# Reading a nanobody's interface with a TetR/AcrR regulator

Our target was a TetR/AcrR family transcriptional regulator from Coprobacillaceae: MSNKDIILKNANDLICIYGFNEVTVKMICEKSNISRKAFYNFYHDKYEILEEILIRDFVNEVDDLFDKFGRIELNRSIILEALYQRIYDNGKFYRKMIKTDTEYIFEKYLLKYMIELIKKY

Our starting binder was this nanobody: QVQLQESGGGLVQAGGSLRLSCVASGRTSGLSIMVWFRQAPGKERKFVAAIGLISSQLAESVKGRFTISRDNAKNTVHLQMNSLKPEDTAVYYCHSLERYNRIDYWGKGTQVTVSS

This is the structural model for those sequences.
Amino acid sequence: MSNKDIILKNANDLICIYGFNEVTVKMICEKSNISRKAFYNFYHDKYEILEEILIRDFVNEVDDLFDKFGRIELNRSIILEALYQRIYDNGKFYRKMIKTDTEYIFEKYLLKYMIELIKKY
Amino acid sequence: QVQLQESGGGLVQAGGSLRLSCVASGRTSGLSIMVWFRQAPGKERKFVAAIGLISSQLAESVKGRFTISRDNAKNTVHLQMNSLKPEDTAVYYCHSLERYNRIDYWGKGTQVTVSS
């Protein structure tokens, strides 16, 4: 597990507890036992982390399905079920994000990556 | 930590039927989508069918002849193969992706031979 992955996991966990708006880079660094300099080697800010969580859970999930199964022409329902199960596995995070997304940042990024997936496949 | 075991293969005449089973054992909580592939000698592995918890898909070449079903209480997936053709002759593999650790699991395969 890379340092980048550890930071991402700790940010996900903090967001589950406090909500995205209340989580700071300082909190993430303290939980990850890293300096701010080390954090900025991986991420510009917490918004990039939110995008990376969405990329992990949606974009990478679909890419992995097509890569792992090769020439399968998976239909939409199988792909949507896989995405649903990924959301369910990180359900505390997504429920917290929906409840606290007062600035529509989460919704905006989610839509961005779902559109990109539809265009790619 | 997960084992997949296929069974139900064998020799059958064209027009006949076979029922394949794939039993998952071990730490199966992370398995969600189960897939059947088949591989004829000298050919690429080809998709046959997939089943999730609520959805399923069959390859076009087997629609109307095969059905896929799942018994979650027994961690078993079944592939019912009817109206078998010599072209269905292959080793049939059960496959799944464990979603927590992203580990691929494959069975050892079961031979299906359809004679004319």
């Amino acid at each position: 597990m890379s340092n980048k992955d550890i930071i991402l996991k700790n940010a996900n966990d903090l967001i589950c507890i406090y909500g995205f708006n209340e989580v700071t880079v300082k909190m993430i660094c303290e939980k990850s036992n890293i300096s701010r300099k080390a954090f900025y080697n991986f991420y510009h800010d917490k918004y990039e982390i939110l995008e990376e969580i969405l990329i992990r859970d949606f974009v990478n999930e679909v890419d992995d399905l097509f890569d792992k199964f090769g020439r399968i022409e998976l239909n939409r329902s199988i792909i949507l079920e896989a995405l649903y199960q990924r959301i369910y596995d990180n359900g505390k995070f997504y429920r917290k994000m929906i409840k606290t997304d007062t600035e529509y940042i989460f919704e905006k990024y989610l839509l961005k990556y779902m559109i990109e997936l539809i265009k790619k496949y | 930590q997960v084992q997949l075991q296929e069974s139900g293969g064998g020799l059958v005449q064209a027009g006949g039927s076979l029922r394949l089973s794939c039993v998952a054992s071990g730490r199966t909580s992370g398995l969600s989508i189960m897939v059947w592939f088949r591989q004829a000698p000298g050919k690429e592995r080809k998709f046959v069918a997939a089943i999730g918890l609520i959805s399923s898909q069959l390859a076009e070449s087997v629609k109307g002849r095969f059905t896929i079903s799942r018994d979650n209480a027994k961690n078993t997936v079944h592939l019912q193969m009817n109206s078998l053709k010599p072209e269905d002759t292959a080793v049939y593999y059960c496959h799944s992706l464990e979603r927590y650790n992203r580990i691929d699991y494959w069975g050892k395969g079961t031979q299906v031979t359809v004679s004319s």

The site was largely helical, with the target's hydrophobic L65, F69, I72 and I78 among charged residues such as E61, D64, K68, E81 and D89, and a loop at E73 to N75. Residues are numbered sequentially along each chain, not by an antibody scheme. Every complex was modeled, and every binding outcome was predicted rather than measured. Each round mutated the working design, the best one so far.

## 1. L53D+S56T+R99G

In the nanobody's CDR2, L53 made a backbone hydrogen bond to the target's E81, and S56 grazed target N75 and I78. In CDR3, R99 formed a salt bridge with target D89. The predicted effect on binding was essentially nil, so the starting design stayed. D53 and T56 kept the old contacts, and G99 gained a backbone bond to target R86, perhaps offsetting the lost bridge.

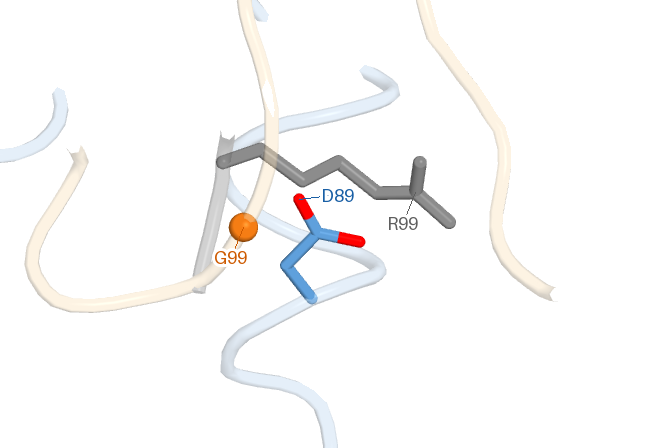
R99G near target D89, with the old binder laid onto the new pose, the old side chain gray, the new residue orange and the target blue. Dashes in these pictures mark polar contacts in a single prediction; the text goes by what most predictions agree on, which may be fewer bonds.

## 2. R99H+D104A

Here both original residues made salt bridges, R99 to target D89 and D104 to target K68. The pair probably made no difference to modeled binding and was set aside. A104 hardly reached K68, but H99 hydrogen-bonded to D89 and rested against target E61 and R86, which may have compensated.

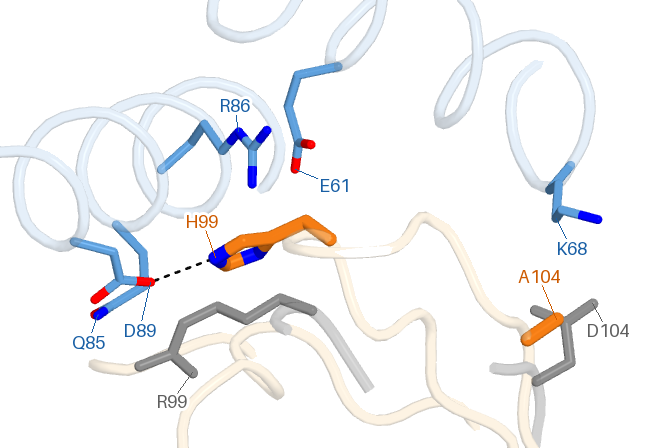
R99H+D104A with target E61, K68, R86 and D89.

## 3. G52R

G52, in CDR2, only brushed the target's I78 and E81. Arginine was expected to weaken binding, so glycine stayed. The variant could not be placed reliably on the target; plausibly, this position had little room for a long side chain.

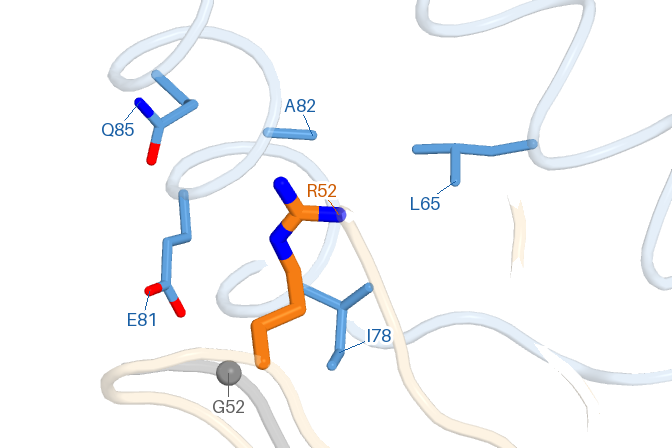
G52R among target L65, I78, E81, A82 and Q85.

## 4. R102K+D104Y

Back in CDR3, R102 paired with the target's acidic E61 and D64, and D104 with its K68. The model expected binding to hold, and the working design stood. K102 bridged only to D64, while Y104 lay against K68. Added packing may have balanced the lost charge pairs.

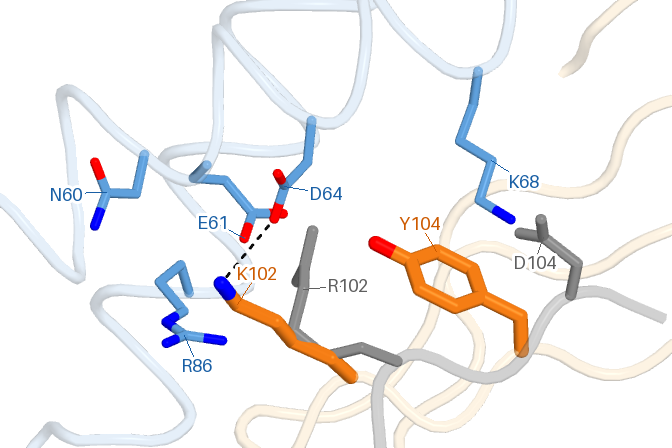
R102K+D104Y facing target E61, D64 and K68.

## 5. L53Y+S56I+Q57T

Along CDR2, L53 bonded to target E81, S56 skimmed target N75 and I78, and Q57 hydrogen-bonded to the target's backbone at E73 and N75. In the prediction, the mutated sequence bound more loosely, and it was dropped. No dependable arrangement emerged. Threonine may have been too short to replace the glutamine, though any of the mutations could have been responsible.

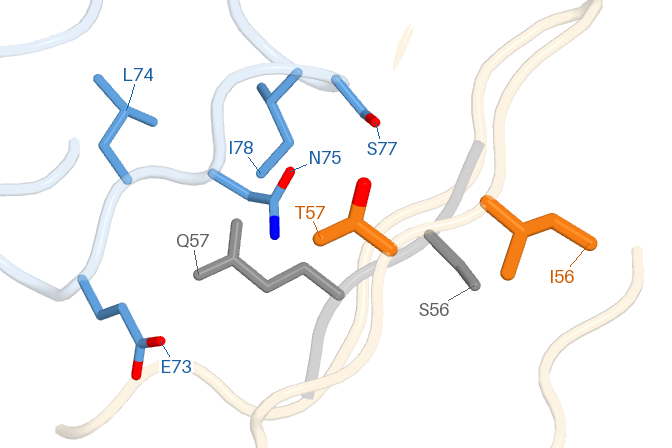
S56I+Q57T beside target E73, L74, N75 and I78.

## 6. V35G+A50E+R99K

The nanobody's V35, in CDR1, sat against target F69, A50 lightly touched target I78, and R99 paired with target D89. The computed effect was unfavorable, and nothing was kept. With the complex uncertain, we can only infer that removing hydrophobic contact, or putting a charge beside I78, suited this patch poorly.

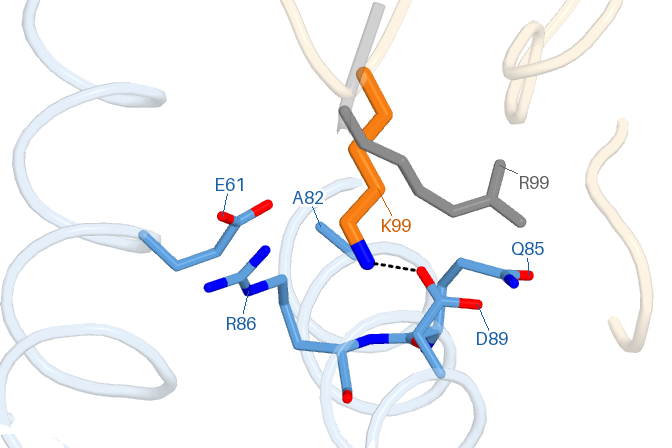
R99K with target E61, Q85, R86 and D89.

## 7. S56T+D104E

The nanobody's S56 lay at the fringe of target N75 and I78, and D104 bridged to target K68. This pair probably improved binding, by the model's estimate, and entered the working design.

T56 remained marginal, while E104 kept the bridge and also packed against K68. Elsewhere, the nanobody's I33 gained contact with target I78, and its L53 with target E81 and Y84. Glutamate's extra reach is a plausible explanation, although it was never tested alone.

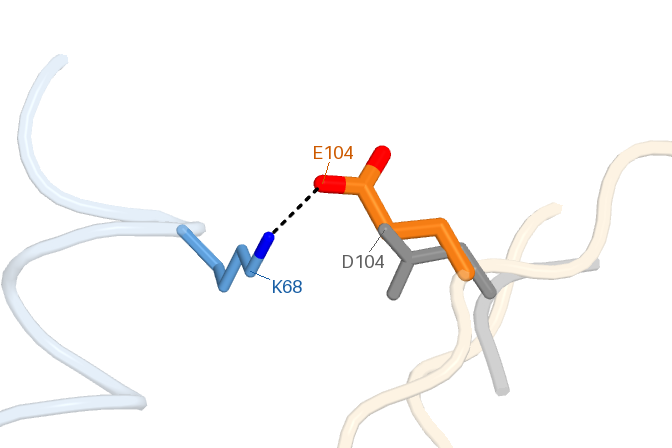
D104E beside target K68.

## 8. S32R+E104L

S32, in CDR1, now scarcely met target A82 and Q85, while E104 held target K68. The mutations were expected to weaken binding and were discarded. R32 leaned on Q85, and L104 still touched K68 but could not pair with its charge. Several contacts elsewhere also disappeared. Since rounds 2 and 4 tolerated losing that bridge, its loss may not be the whole explanation.

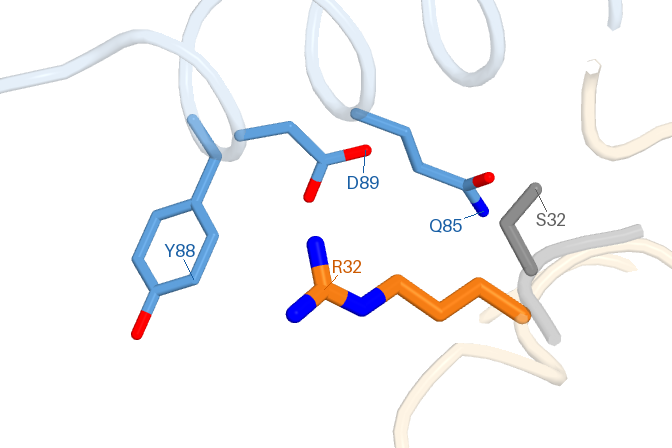
S32R near target Q85, Y88 and D89, with the old binder laid onto the new pose.

## 9. L31Y+L97Y+R102K

L31, in CDR1, grazed target Q85. In CDR3, L97 rested on target K68 and F69, and R102 bridged to target D64. The model expected binding to rise, and all three mutations were carried forward.

Y31 hydrogen-bonded to the target's backbone at E81 and A82 and packed against Q85. Y97 spread across target D64, L65, K68 and F69, hydrogen-bonding to D64, while K102 touched D64 without the bridge. The tyrosines may have helped by combining broad rings with polar tips, but the credit cannot be divided.

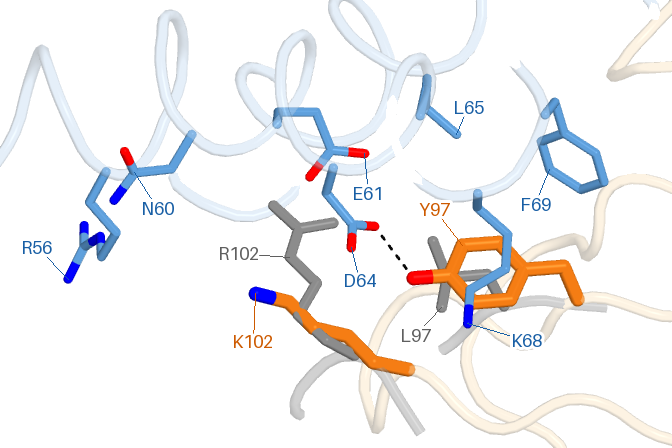
L97Y+R102K against target D64, L65, K68 and F69.

## 10. S55Y

S55, in CDR2, hydrogen-bonded to target S77 and E81 and nestled against target I78. The tyrosine variant was predicted to bind about as tightly, so serine remained. Y55 kept the backbone bond to E81 and lay against S77 and E81, apparently trading side-chain hydrogen bonds for packing.

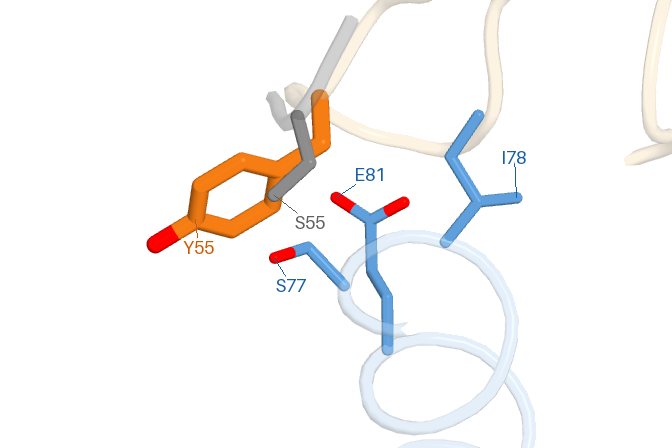
S55Y with target S77, I78 and E81.

## 11. L53Q+Q57N+R99G

The nanobody's L53 contacted target E81, and Q57 bonded to the target's backbone at I72, E73 and N75. By now, R99 bridged to target E61 and touched target L65 and A82. The prediction was unfavorable, and the working design stood.

Q53 kept its backbone bond, but N57 hydrogen-bonded only to E73, and G99 made almost no contact. Either shortened side chain could explain the decline.

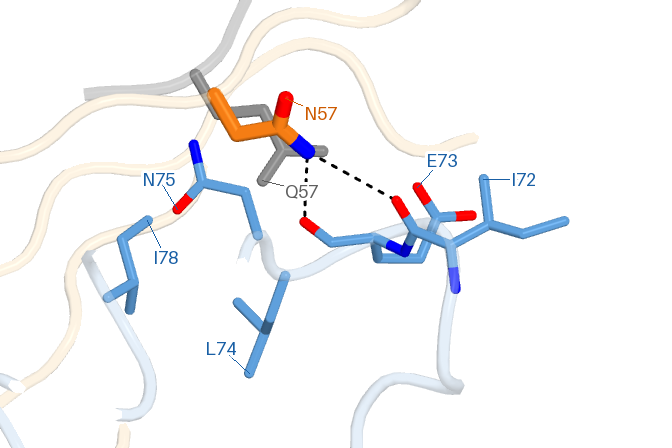
Q57N alongside target I72, E73, L74 and N75.

## 12. I54R+S55R+Q57F

In CDR2, I54 and S55 both bonded to target E81, while Q57 held the target's loop. Modeled binding was probably impaired, and by a large margin, so the set was rejected. There was no trustworthy complex to inspect. Phenylalanine cannot make glutamine's side-chain hydrogen bonds, and adjacent arginines may have crowded the site.

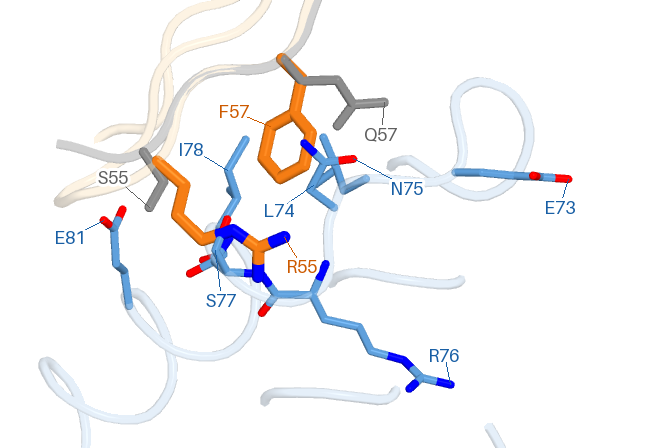
S55R+Q57F near target E73 to I78 and E81, with the variant laid onto the earlier design's pose.

## 13. I54L

The nanobody's I54 reached target E81 through a backbone hydrogen bond. Leucine was expected to leave binding as it was, and was not adopted. L54 made the same bond, which likely cared little about such a conservative swap.

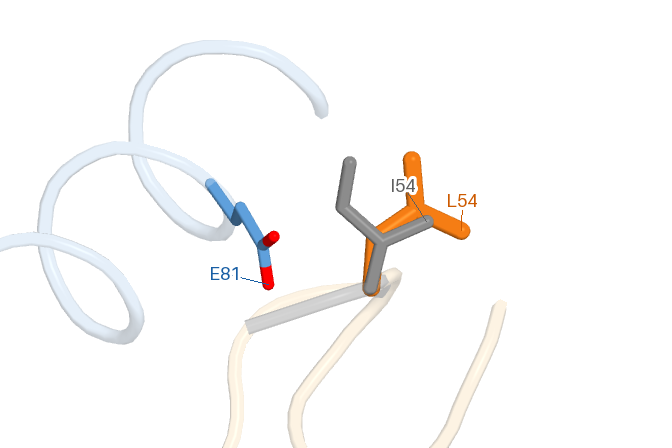
I54L next to target E81.

## 14. I33T

I33, in CDR1, packed against the target's F69 and I78. The model expected binding to fall sharply, so isoleucine stayed. T33 only skimmed target I78 and A82, and the nanobody's nearby Y31 lost its bonds to the target's backbone. A smaller, polar residue presumably left this hydrophobic patch poorly covered.

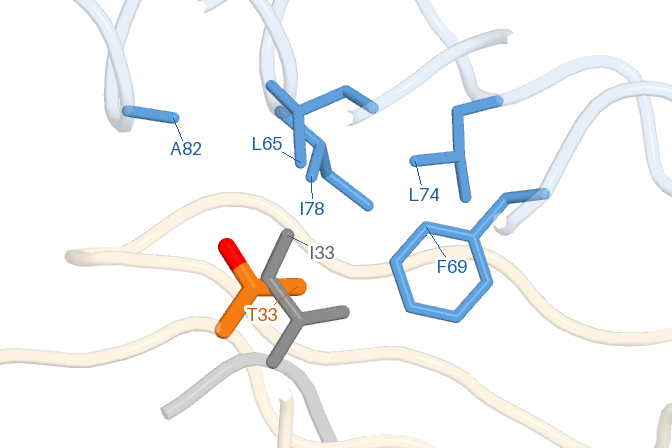
I33T among target L65, F69, I78 and A82.

## 15. Y31R

The nanobody's Y31 rested on target Q85 and bonded to the backbone of target E81 and A82. The sequence containing arginine was predicted to bind more tightly and became the working design.

R31 gave up those bonds, kept the Q85 contact and formed a salt bridge with target D89. Meanwhile, the nanobody's R99 gained a hydrogen bond to Q85, and its K102 bridged to target D64 as Y97 let go of that residue. Better charge pairing likely outweighed the losses.

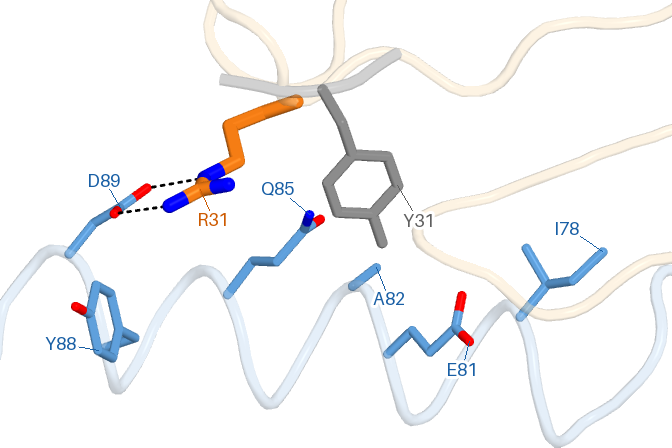
Y31R with target E81, A82, Q85 and D89.

## 16. R31I+L53Q+R99G

The nanobody's R31 and R99 bridged to target D89 and E61, respectively, and L53 contacted target E81. The computed effect was strongly unfavorable, and the mutations were dropped. I31 found no stable partner and G99 hardly reached the target, although Q53 added a hydrogen bond to target Q85. Losing both arginines against an acidic surface was the likely cause.

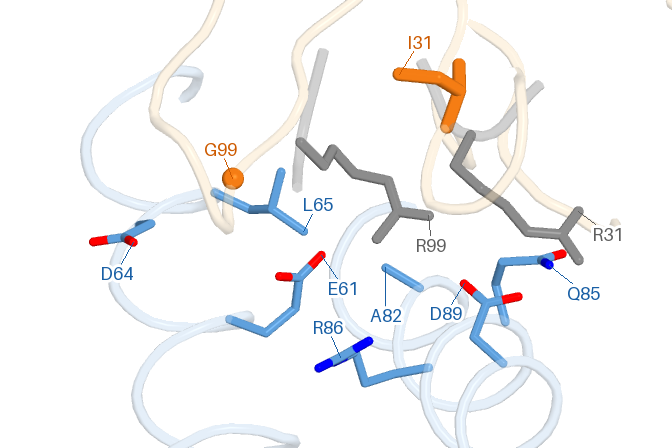
R31I+R99G with target E61, D64, Q85 and D89.

## What this target wants

The best design came from round 15 and carried L31R+S56T+L97Y+R102K+D104E. It was predicted to bind far better than the start, with moderate confidence in its modeled interface.

Its sequence was: QVQLQESGGGLVQAGGSLRLSCVASGRTSGRSIMVWFRQAPGKERKFVAAIGLISTQLAESVKGRFTISRDNAKNTVHLQMNSLKPEDTAVYYCHSYERYNKIEYWGKGTQVTVSS

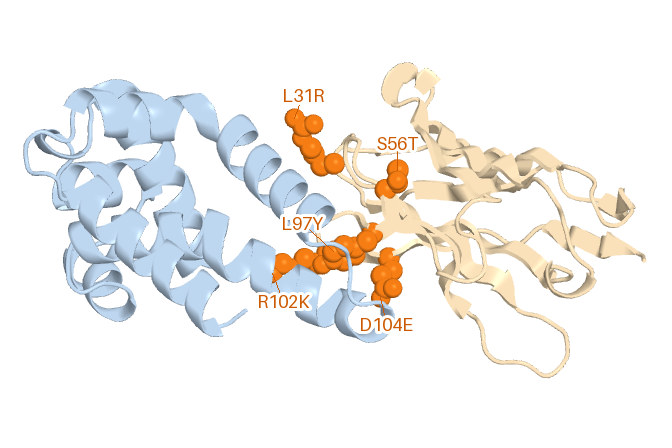
The final complex, with the target pale blue, the nanobody pale orange and side chains that differ from the start as orange spheres.

So what did the predictions favor? First, hydrophobic cover for the target's L65, F69, I72 and I78. The evidence was clearest for the nanobody's I33, which was accompanied by V35, F47 and the aromatic Y97.

Second, they favored long, complementary charged side chains around that patch: the nanobody's R31, R99, K102 and E104 met the target's D89, E61, D64 and K68, respectively. Only R31 was tested alone, and R99 seemed replaceable early on, before its contacts broadened.

Third, they favored a CDR2 that held target E81 through backbone bonds at positions 53 to 55, where some side-chain variety was tolerated, with Q57 reaching the target's loop.

The predictions argued against making nanobody position 33 smaller and polar, or putting arginine in place of G52. Less directly, since these changes came in combinations, they also argued against replacing Q57 or stripping away the arginines at 31 and 99.